# Side-chain replacements in a minibinder against a DJ-1/PfpI family protein

The target is a DJ-1/PfpI family protein from Pseudomonadota.

Target sequence: MKLSDVLADGFDAIFYPGGHGPLWDLAEDADSKSLIETFASSDRLVGAVCHAPAVFRHTEGADGKPLVSGKTVTGFINTEEEGVSLTDVVPFLVEDMLKSNGGDYKKGDDWASFVVTDGKLVTGQNPTSSEDAAKKLLALI

Starting binder sequence: GIRIEDFSKIPEGKKILIIEVEYDKKNDRFVLRKYVLSRKGFEVIPGSEVYSKFKVKDKKDFLKIIKFFPIPSEIKNTYYNALNQ

All structures and binding effects here are computed rather than measured, so they may be mistaken.

## Trial 1: Binder Phe54

If the binder takes on tryptophan in place of Phe54, its engagement with the target is predicted to be preserved. This loop residue rests against target Trp24, and the larger ring keeps that partner without finding another. The starting sequence remains the working design.

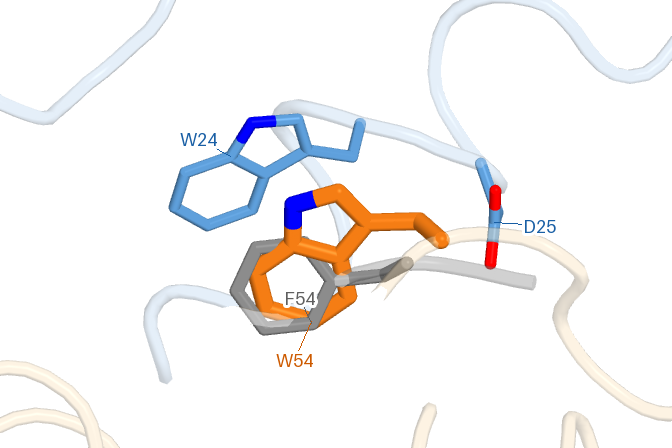
Tryptophan in place of binder Phe54 near target Trp24 and Asp25, with the old side chain gray, the new one orange and target residues blue. Each close-up shows one of several predicted models, with close polar atoms joined by dashes; only those that persist from model to model count as bonds in the text.

## Trial 2: Binder Ile16 and Leu17

Incorporating valine in place of Ile16 and isoleucine in place of Leu17 is predicted to reduce affinity. Both sit in the binder's first strand, which pairs with a target strand.

The backbone hydrogen bonds to target Ala13 and Phe15 survive, but the shorter valine no longer reaches target Ile141, and isoleucine, which branches closer to the backbone than leucine, loses target Leu7 and Leu35. Poorer hydrophobic packing is a plausible cause, though the two effects cannot be separated. Neither replacement is kept.

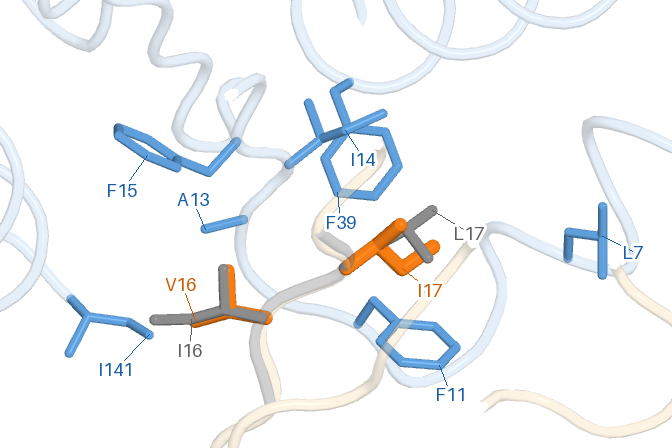
Valine in place of binder Ile16 and isoleucine in place of Leu17, with target Leu7, Phe11, Ala13, Ile14, Phe15, Phe39 and Ile141.

## Trial 3: Binder Lys25

The variant with glutamate in place of Lys25 has a predicted affinity similar to the working design's. Neither side chain makes lasting contact with the target from this loop, which probably explains why reversing the charge matters so little. Lysine stays.

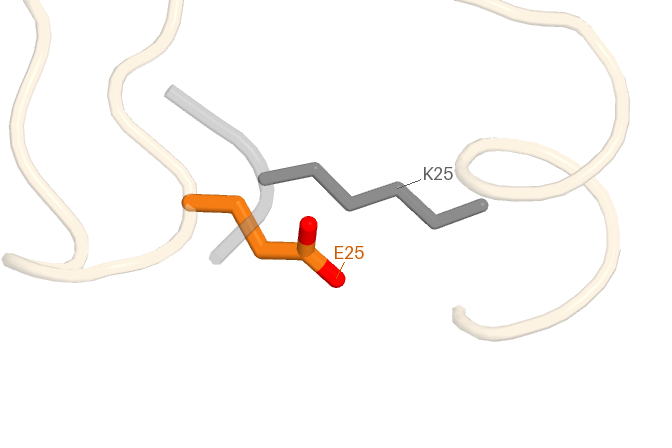
Glutamate in place of binder Lys25, with no target residue near enough to show.

## Trial 4: Binder Lys53

With tyrosine in place of Lys53, the binder's engagement is expected to be impaired. The loop lysine only grazes target Asp25, whereas tyrosine lies against it and adds a hydrogen bond through the backbone. Those gains do not explain the decline, although binder Asp6 also ends up near target Glu131, where the negative charges may repel. Tyrosine is dropped.

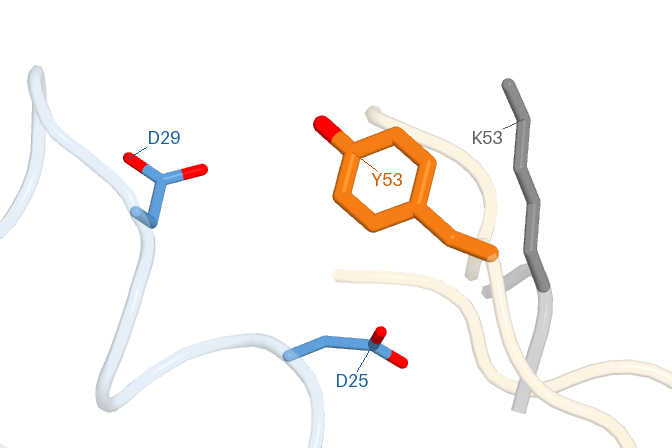
Tyrosine in place of binder Lys53, beside target Asp25 and Asp29.

## Trial 5: Binder Asp6

Introducing alanine in place of Asp6 is not expected to alter affinity much. The loop aspartate has no consistent target partner, and alanine's methyl group merely brushes target Leu138. The working design is unchanged.

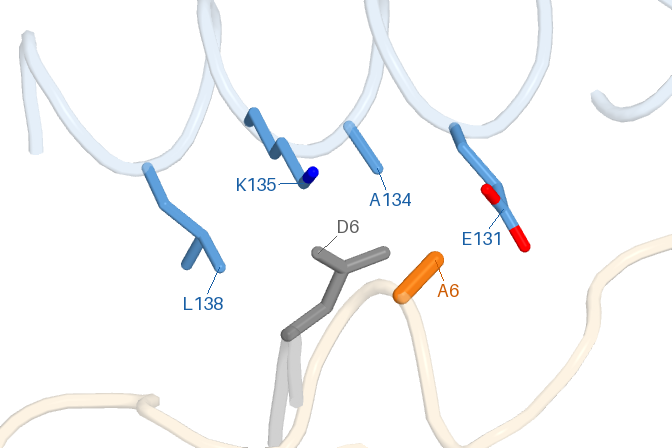
Alanine in place of binder Asp6, with target Glu131, Ala134, Lys135 and Leu138.

## Trial 6: Binder Leu17

For the variant with tryptophan in place of Leu17, computed affinity is far lower than the working design's. From the first strand, leucine fits among target Leu7, Phe11, Ile14, Leu35 and Phe39. Tryptophan keeps these neighbors and the backbone pairing and also reaches target Ala8, while binder Lys34 loses target Leu7.

The bulky indole probably crowds this hydrophobic pocket, since touching more residues need not mean fitting better. Leucine is retained.

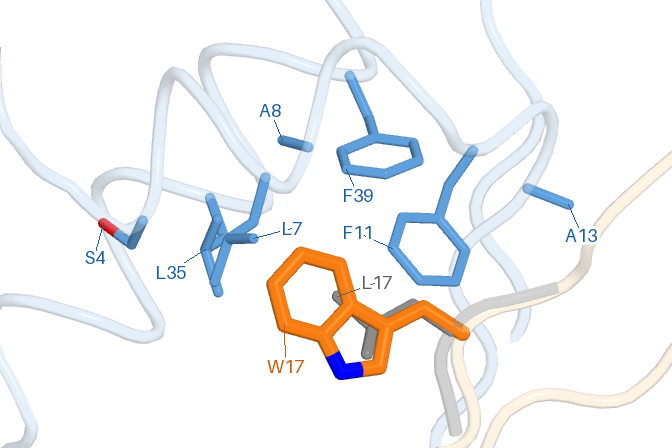
Tryptophan in place of binder Leu17, among target Leu7, Ala8, Phe11, Leu35 and Phe39.

## Trial 7: Binder Glu5 and Lys15

If the binder takes on aspartate in place of Glu5 and glutamate in place of Lys15, its engagement is predicted to weaken. The shorter loop residue at position 5 escapes a close approach to the like charge of target Glu131. In the first strand, glutamate keeps lysine's contact with target Phe11 and its backbone bonds to target Asp12.

Putting an acid near that aspartate may be unfavorable, and binder Leu17 and Lys34 both lose target Leu7, but neither replacement is tested alone. Both are discarded.

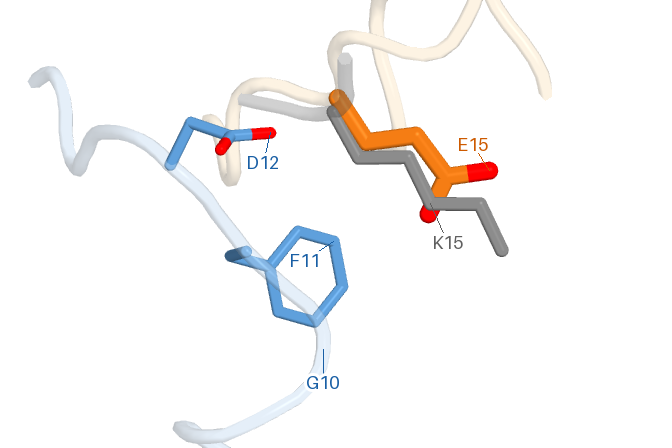
Glutamate in place of binder Lys15, with target Gly10, Phe11 and Asp12.

## Trial 8: Binder Lys14

Incorporating arginine in place of Lys14 leaves predicted affinity about the same. Either positive side chain forms a salt bridge from this loop to target Asp12 and leans on target Ile141, so the two appear to do the same job. Lysine remains.

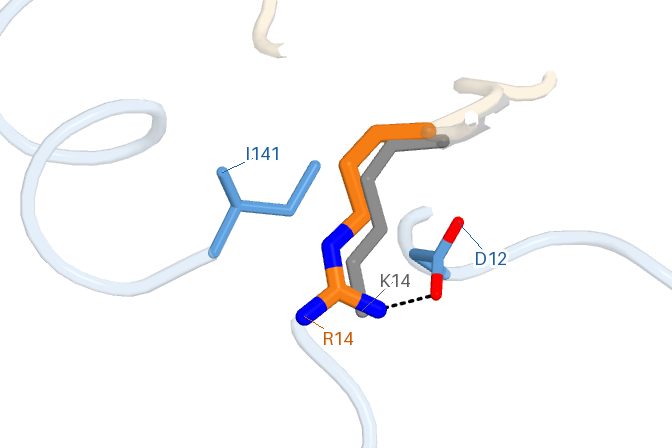
Arginine in place of binder Lys14, with target Asp12 and Ile141.

## Trial 9: Binder Lys15

The variant with leucine in place of Lys15 roughly matches the working design in modelled affinity. Leucine still touches target Phe11, and the hydrogen bonds to target Asp12 use the binder's backbone, so a positive charge seems dispensable here. Binder Leu17 loses target Leu7 at no evident cost. The replacement is not carried forward.

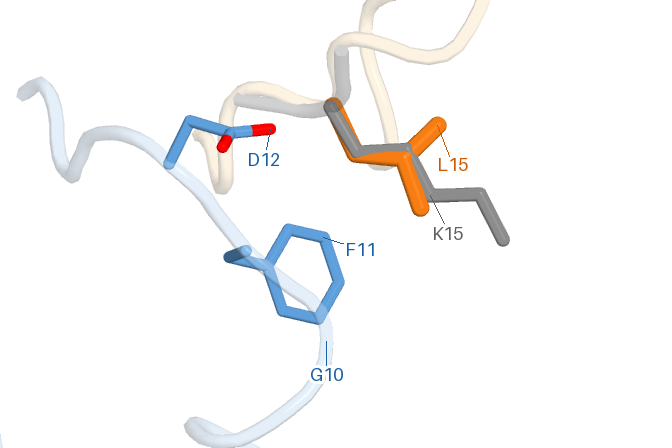
Leucine in place of binder Lys15, with target Gly10, Phe11 and Asp12.

## Trial 10: Binder Tyr79

With phenylalanine in place of Tyr79, engagement is predicted to be enhanced. The tyrosine, in the binder's second helix, has no stable target contact. Phenylalanine settles against target Phe15, Ala134, Leu137 and Leu138, a nonpolar patch where a strand meets a helix. Removing the hydroxyl plausibly lets the ring bury itself without taking a polar group out of water.

The binder also shifts, bringing its Ile75 onto target Pro17 and its Thr78 onto target Ser130 and Glu131, while its strands give up some contacts. Phe79 joins the working design.

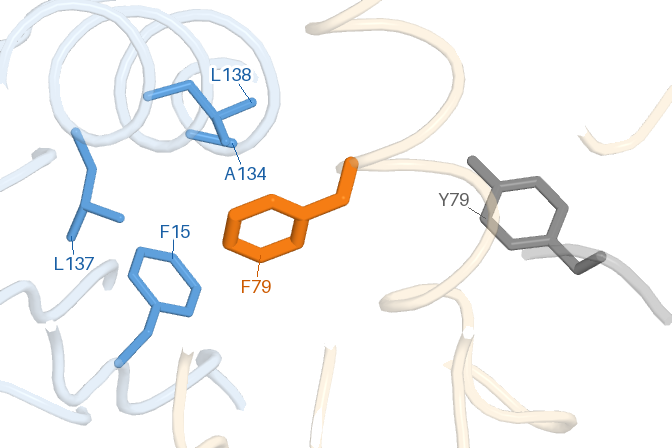
Phenylalanine in place of binder Tyr79, with the old binder overlaid on the new pose beside target Phe15, Ala134, Leu137 and Leu138.

## Trial 11: Binder Lys15

Introducing arginine in place of Lys15 is expected to have little effect on affinity. Arginine keeps the strand's contacts with target Phe11 and Asp12 and gains a hydrogen bond to the backbone of target Gly10, while a backbone bond to target Ala13 disappears. The trade may simply be even, and lysine stays.

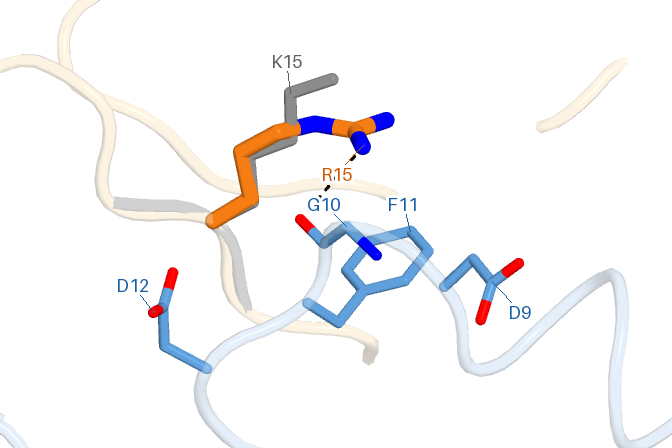
Arginine in place of binder Lys15, with target Asp9, Gly10, Phe11 and Asp12.

## Trial 12: Binder Ile65

For the variant with asparagine in place of Ile65, predicted affinity is close to the working design's. Isoleucine, in the first helix, touches target His20 and Leu86, and the polar asparagine holds only Leu86. Neighboring binder residues lose contacts too, but binder Phe62 picks up target Trp24, which may compensate. The working design keeps isoleucine.

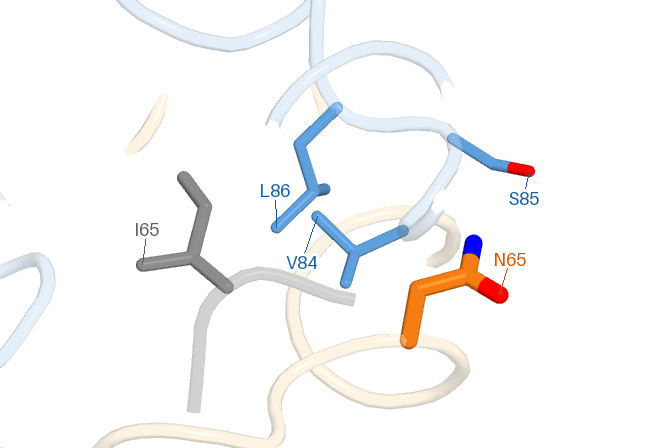
Asparagine in place of binder Ile65, with the old binder overlaid on the new pose near target Val84, Ser85 and Leu86.

## Trial 13: Binder Phe79

If the binder takes on glycine in place of Phe79, its engagement is expected to suffer. Without a side chain, the position loses target Phe15, Ala134, Leu137 and Leu138, and binder Ile75 and Thr78 shed contacts as well. This supports the idea that the ring anchors the second helix, which glycine's flexibility could also destabilize. Phe79 is retained.

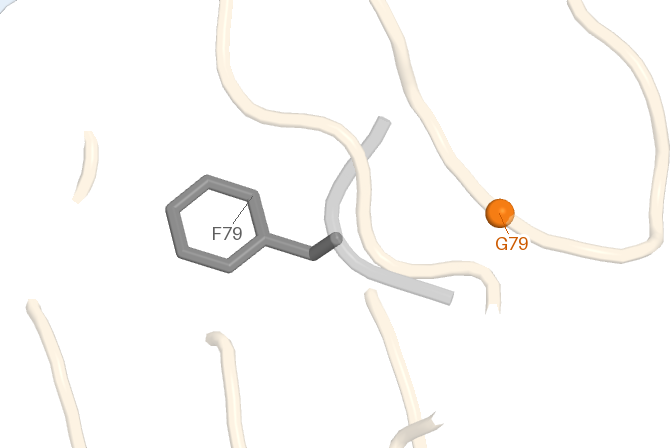
Glycine in place of binder Phe79, with the old binder overlaid on the new pose and no target residue near enough to show.

## Trial 14: Binder Phe30

Incorporating leucine in place of Phe30 is predicted to boost affinity. Neither residue makes sustained contact with the target from this position in the second strand. Elsewhere, binder Phe68 gains target Phe76 while a few other contacts lapse, so the contacts offer no clear explanation. Leu30 is carried forward alongside Phe79.

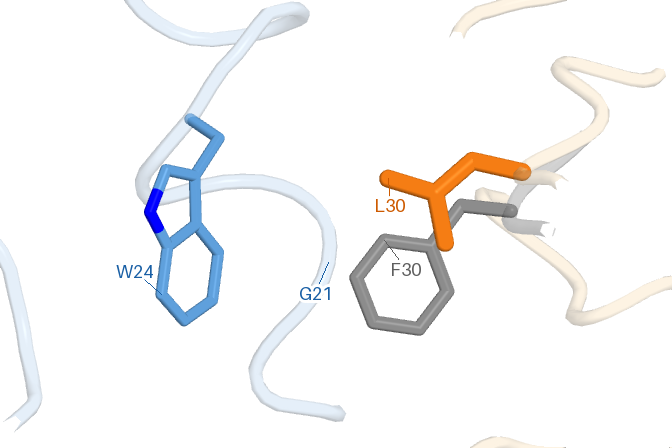
Leucine in place of binder Phe30, with target Gly21 and Trp24.

## Trial 15: Binder Ile18

The variant with tyrosine in place of Ile18 falls far below the working design in predicted affinity. This first-strand position keeps target Pro17 and adds target Phe15, but in the second helix binder Phe79 loses target Leu137 and binder Asn81 loses its hydrogen bond to target Glu131. The larger ring may interfere with how that helix sits. Isoleucine stays.

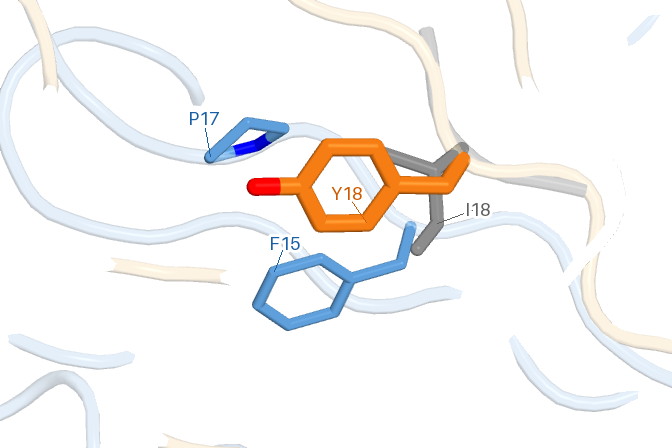
Tyrosine in place of binder Ile18, with target Phe15 and Pro17.

## Trial 16: Binder Ile19 and Glu20

With threonine in place of Ile19 and histidine in place of Glu20, engagement is predicted to hold about steady. Threonine preserves the first strand's backbone bond to target Phe15 and its contact with target Tyr16, while exchanging target Ile14 for Leu26. Histidine rests on target Pro17 as glutamate does. The intact strand pairing may explain the tolerance, and neither replacement is adopted.

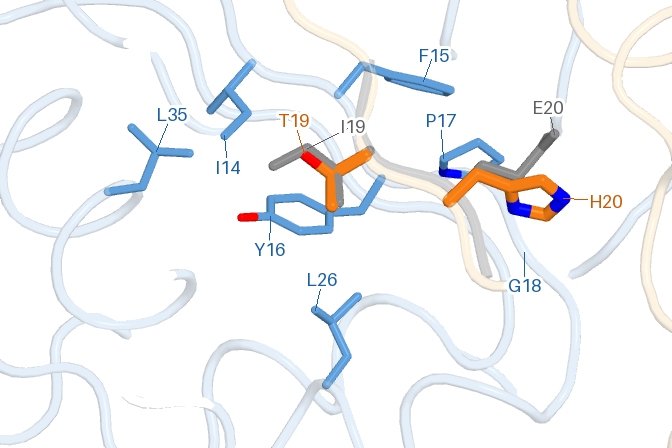
Threonine in place of binder Ile19 and histidine in place of Glu20, with target Ile14, Phe15, Tyr16, Pro17 and Leu26.

## Trial 17: Binder Glu20 and Val21

Introducing asparagine in place of Glu20 and threonine in place of Val21 is expected to raise affinity. In the first strand, asparagine stays on target Pro17 but removes a negative charge facing an acidic target. Valine touches target Gly21, Pro22 and Leu26, whereas threonine, similar in shape but bearing a hydroxyl, keeps Gly21 and hydrogen bonds to target Asp25.

Binder Ser52 loses its own bond to that aspartate, and binder Lys64 gains one to the backbone of target Val84. The reduced charge or the rearranged bonds could help, but the credit belongs to the pair. Both enter the working design.

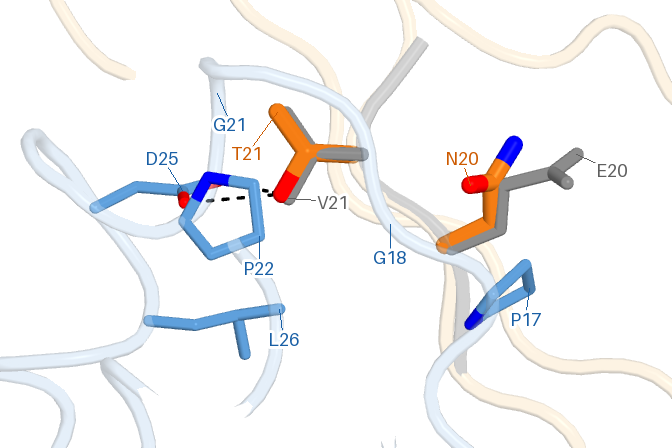
Asparagine in place of binder Glu20 and threonine in place of Val21, with target Pro17, Gly21, Pro22, Asp25 and Leu26.

## Trial 18: Binder Phe69

For the variant with glutamate in place of Phe69, computed affinity is similar to the working design's. The loop phenylalanine lies against target His20 and Gly21, while glutamate hydrogen bonds to their backbone and touches target Gly19. Polar bonds apparently can stand in for ring packing here. The hydrogen bond to target Asp25 also passes from binder Thr21 back to binder Ser52. Phe69 remains.

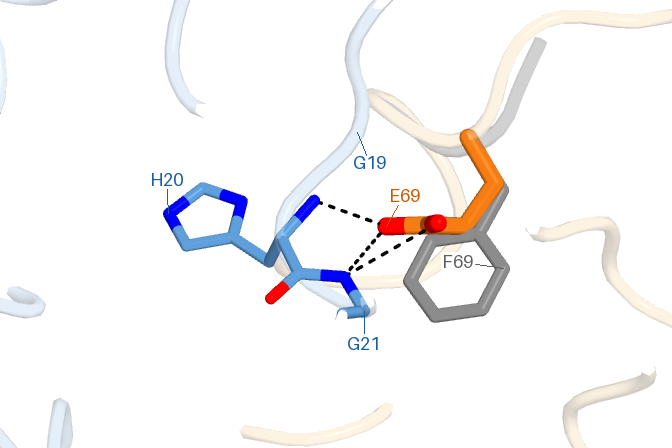
Glutamate in place of binder Phe69, with target Gly19, His20 and Gly21.

## Trial 19: Binder Ile65 and Phe79

If the binder takes on leucine in place of Ile65 and glutamine in place of Phe79, its engagement is predicted to be severely impaired. Leucine keeps the first helix's contacts with target His20, Trp24 and Leu86. The polar glutamine leaves the whole nonpolar patch that phenylalanine occupies, and the binder shifts position.

Given the glycine result, losing the ring is the likelier cause, though a contribution from leucine cannot be excluded. Neither replacement is kept.

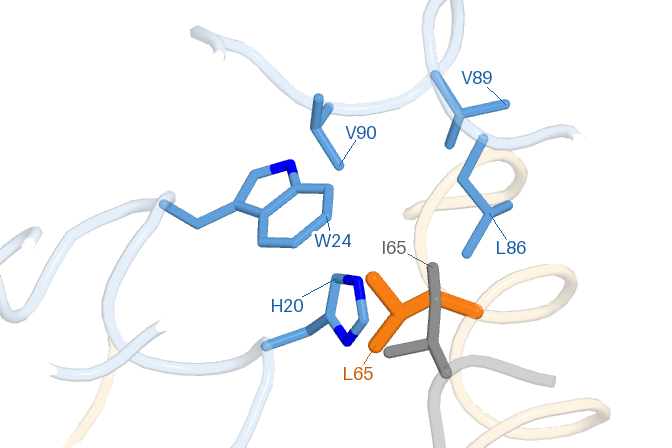
Leucine in place of binder Ile65, with target His20, Trp24, Leu86, Val89 and Val90.

## The final design and what the target wants

The best design overall comes from trial 17 and carries Asn20, Thr21, Leu30 and Phe79. It is predicted to bind far better than the starting binder, and its interface is modelled with confidence.

Final binder sequence: GIRIEDFSKIPEGKKILIINTEYDKKNDRLVLRKYVLSRKGFEVIPGSEVYSKFKVKDKKDFLKIIKFFPIPSEIKNTFYNALNQ

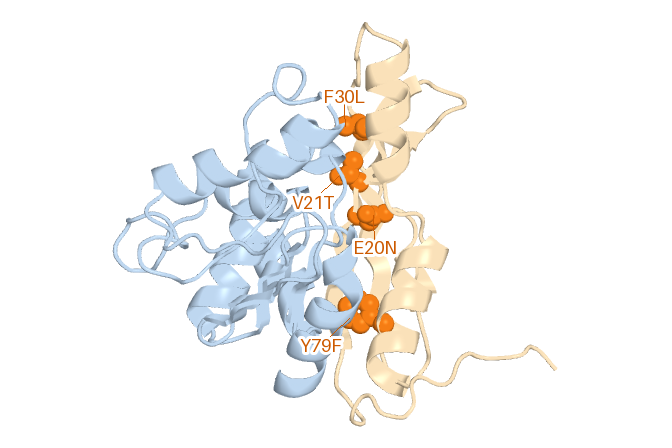
The whole final complex, with the target pale blue, the binder pale orange and side chains that differ from the start as orange spheres.

The predictions favor a binder strand, at positions 15 to 19, whose backbone pairs with target Asp12, Ala13 and Phe15. Medium-sized aliphatic side chains suit its center, as in binder Ile16, Leu17 and Ile18. At one end, lysine or arginine at position 14 forms a salt bridge with target Asp12. At the other, binder Asn20 and Thr21 are favored together, with Thr21 reaching target Asp25. Leucine is preferred to phenylalanine at binder position 30, for unclear reasons.

In the second helix, the predictions favor phenylalanine at position 79, against target Phe15, Ala134, Leu137 and Leu138. The first helix covers the area around target His20 through binder Ile65 and Phe68, the latter never varied. This region seems more forgiving, accepting asparagine at binder position 65 or glutamate at 69.

The predictions argue against large aromatic residues at binder positions 17 and 18, tyrosine at 53, and glycine or a polar group at 79. They also disfavor two binder combinations, Val16 with Ile17 and Asp5 with Glu15. Overall, they favor side chains that fit the target's nonpolar pockets over bulkier ones that merely touch more of it.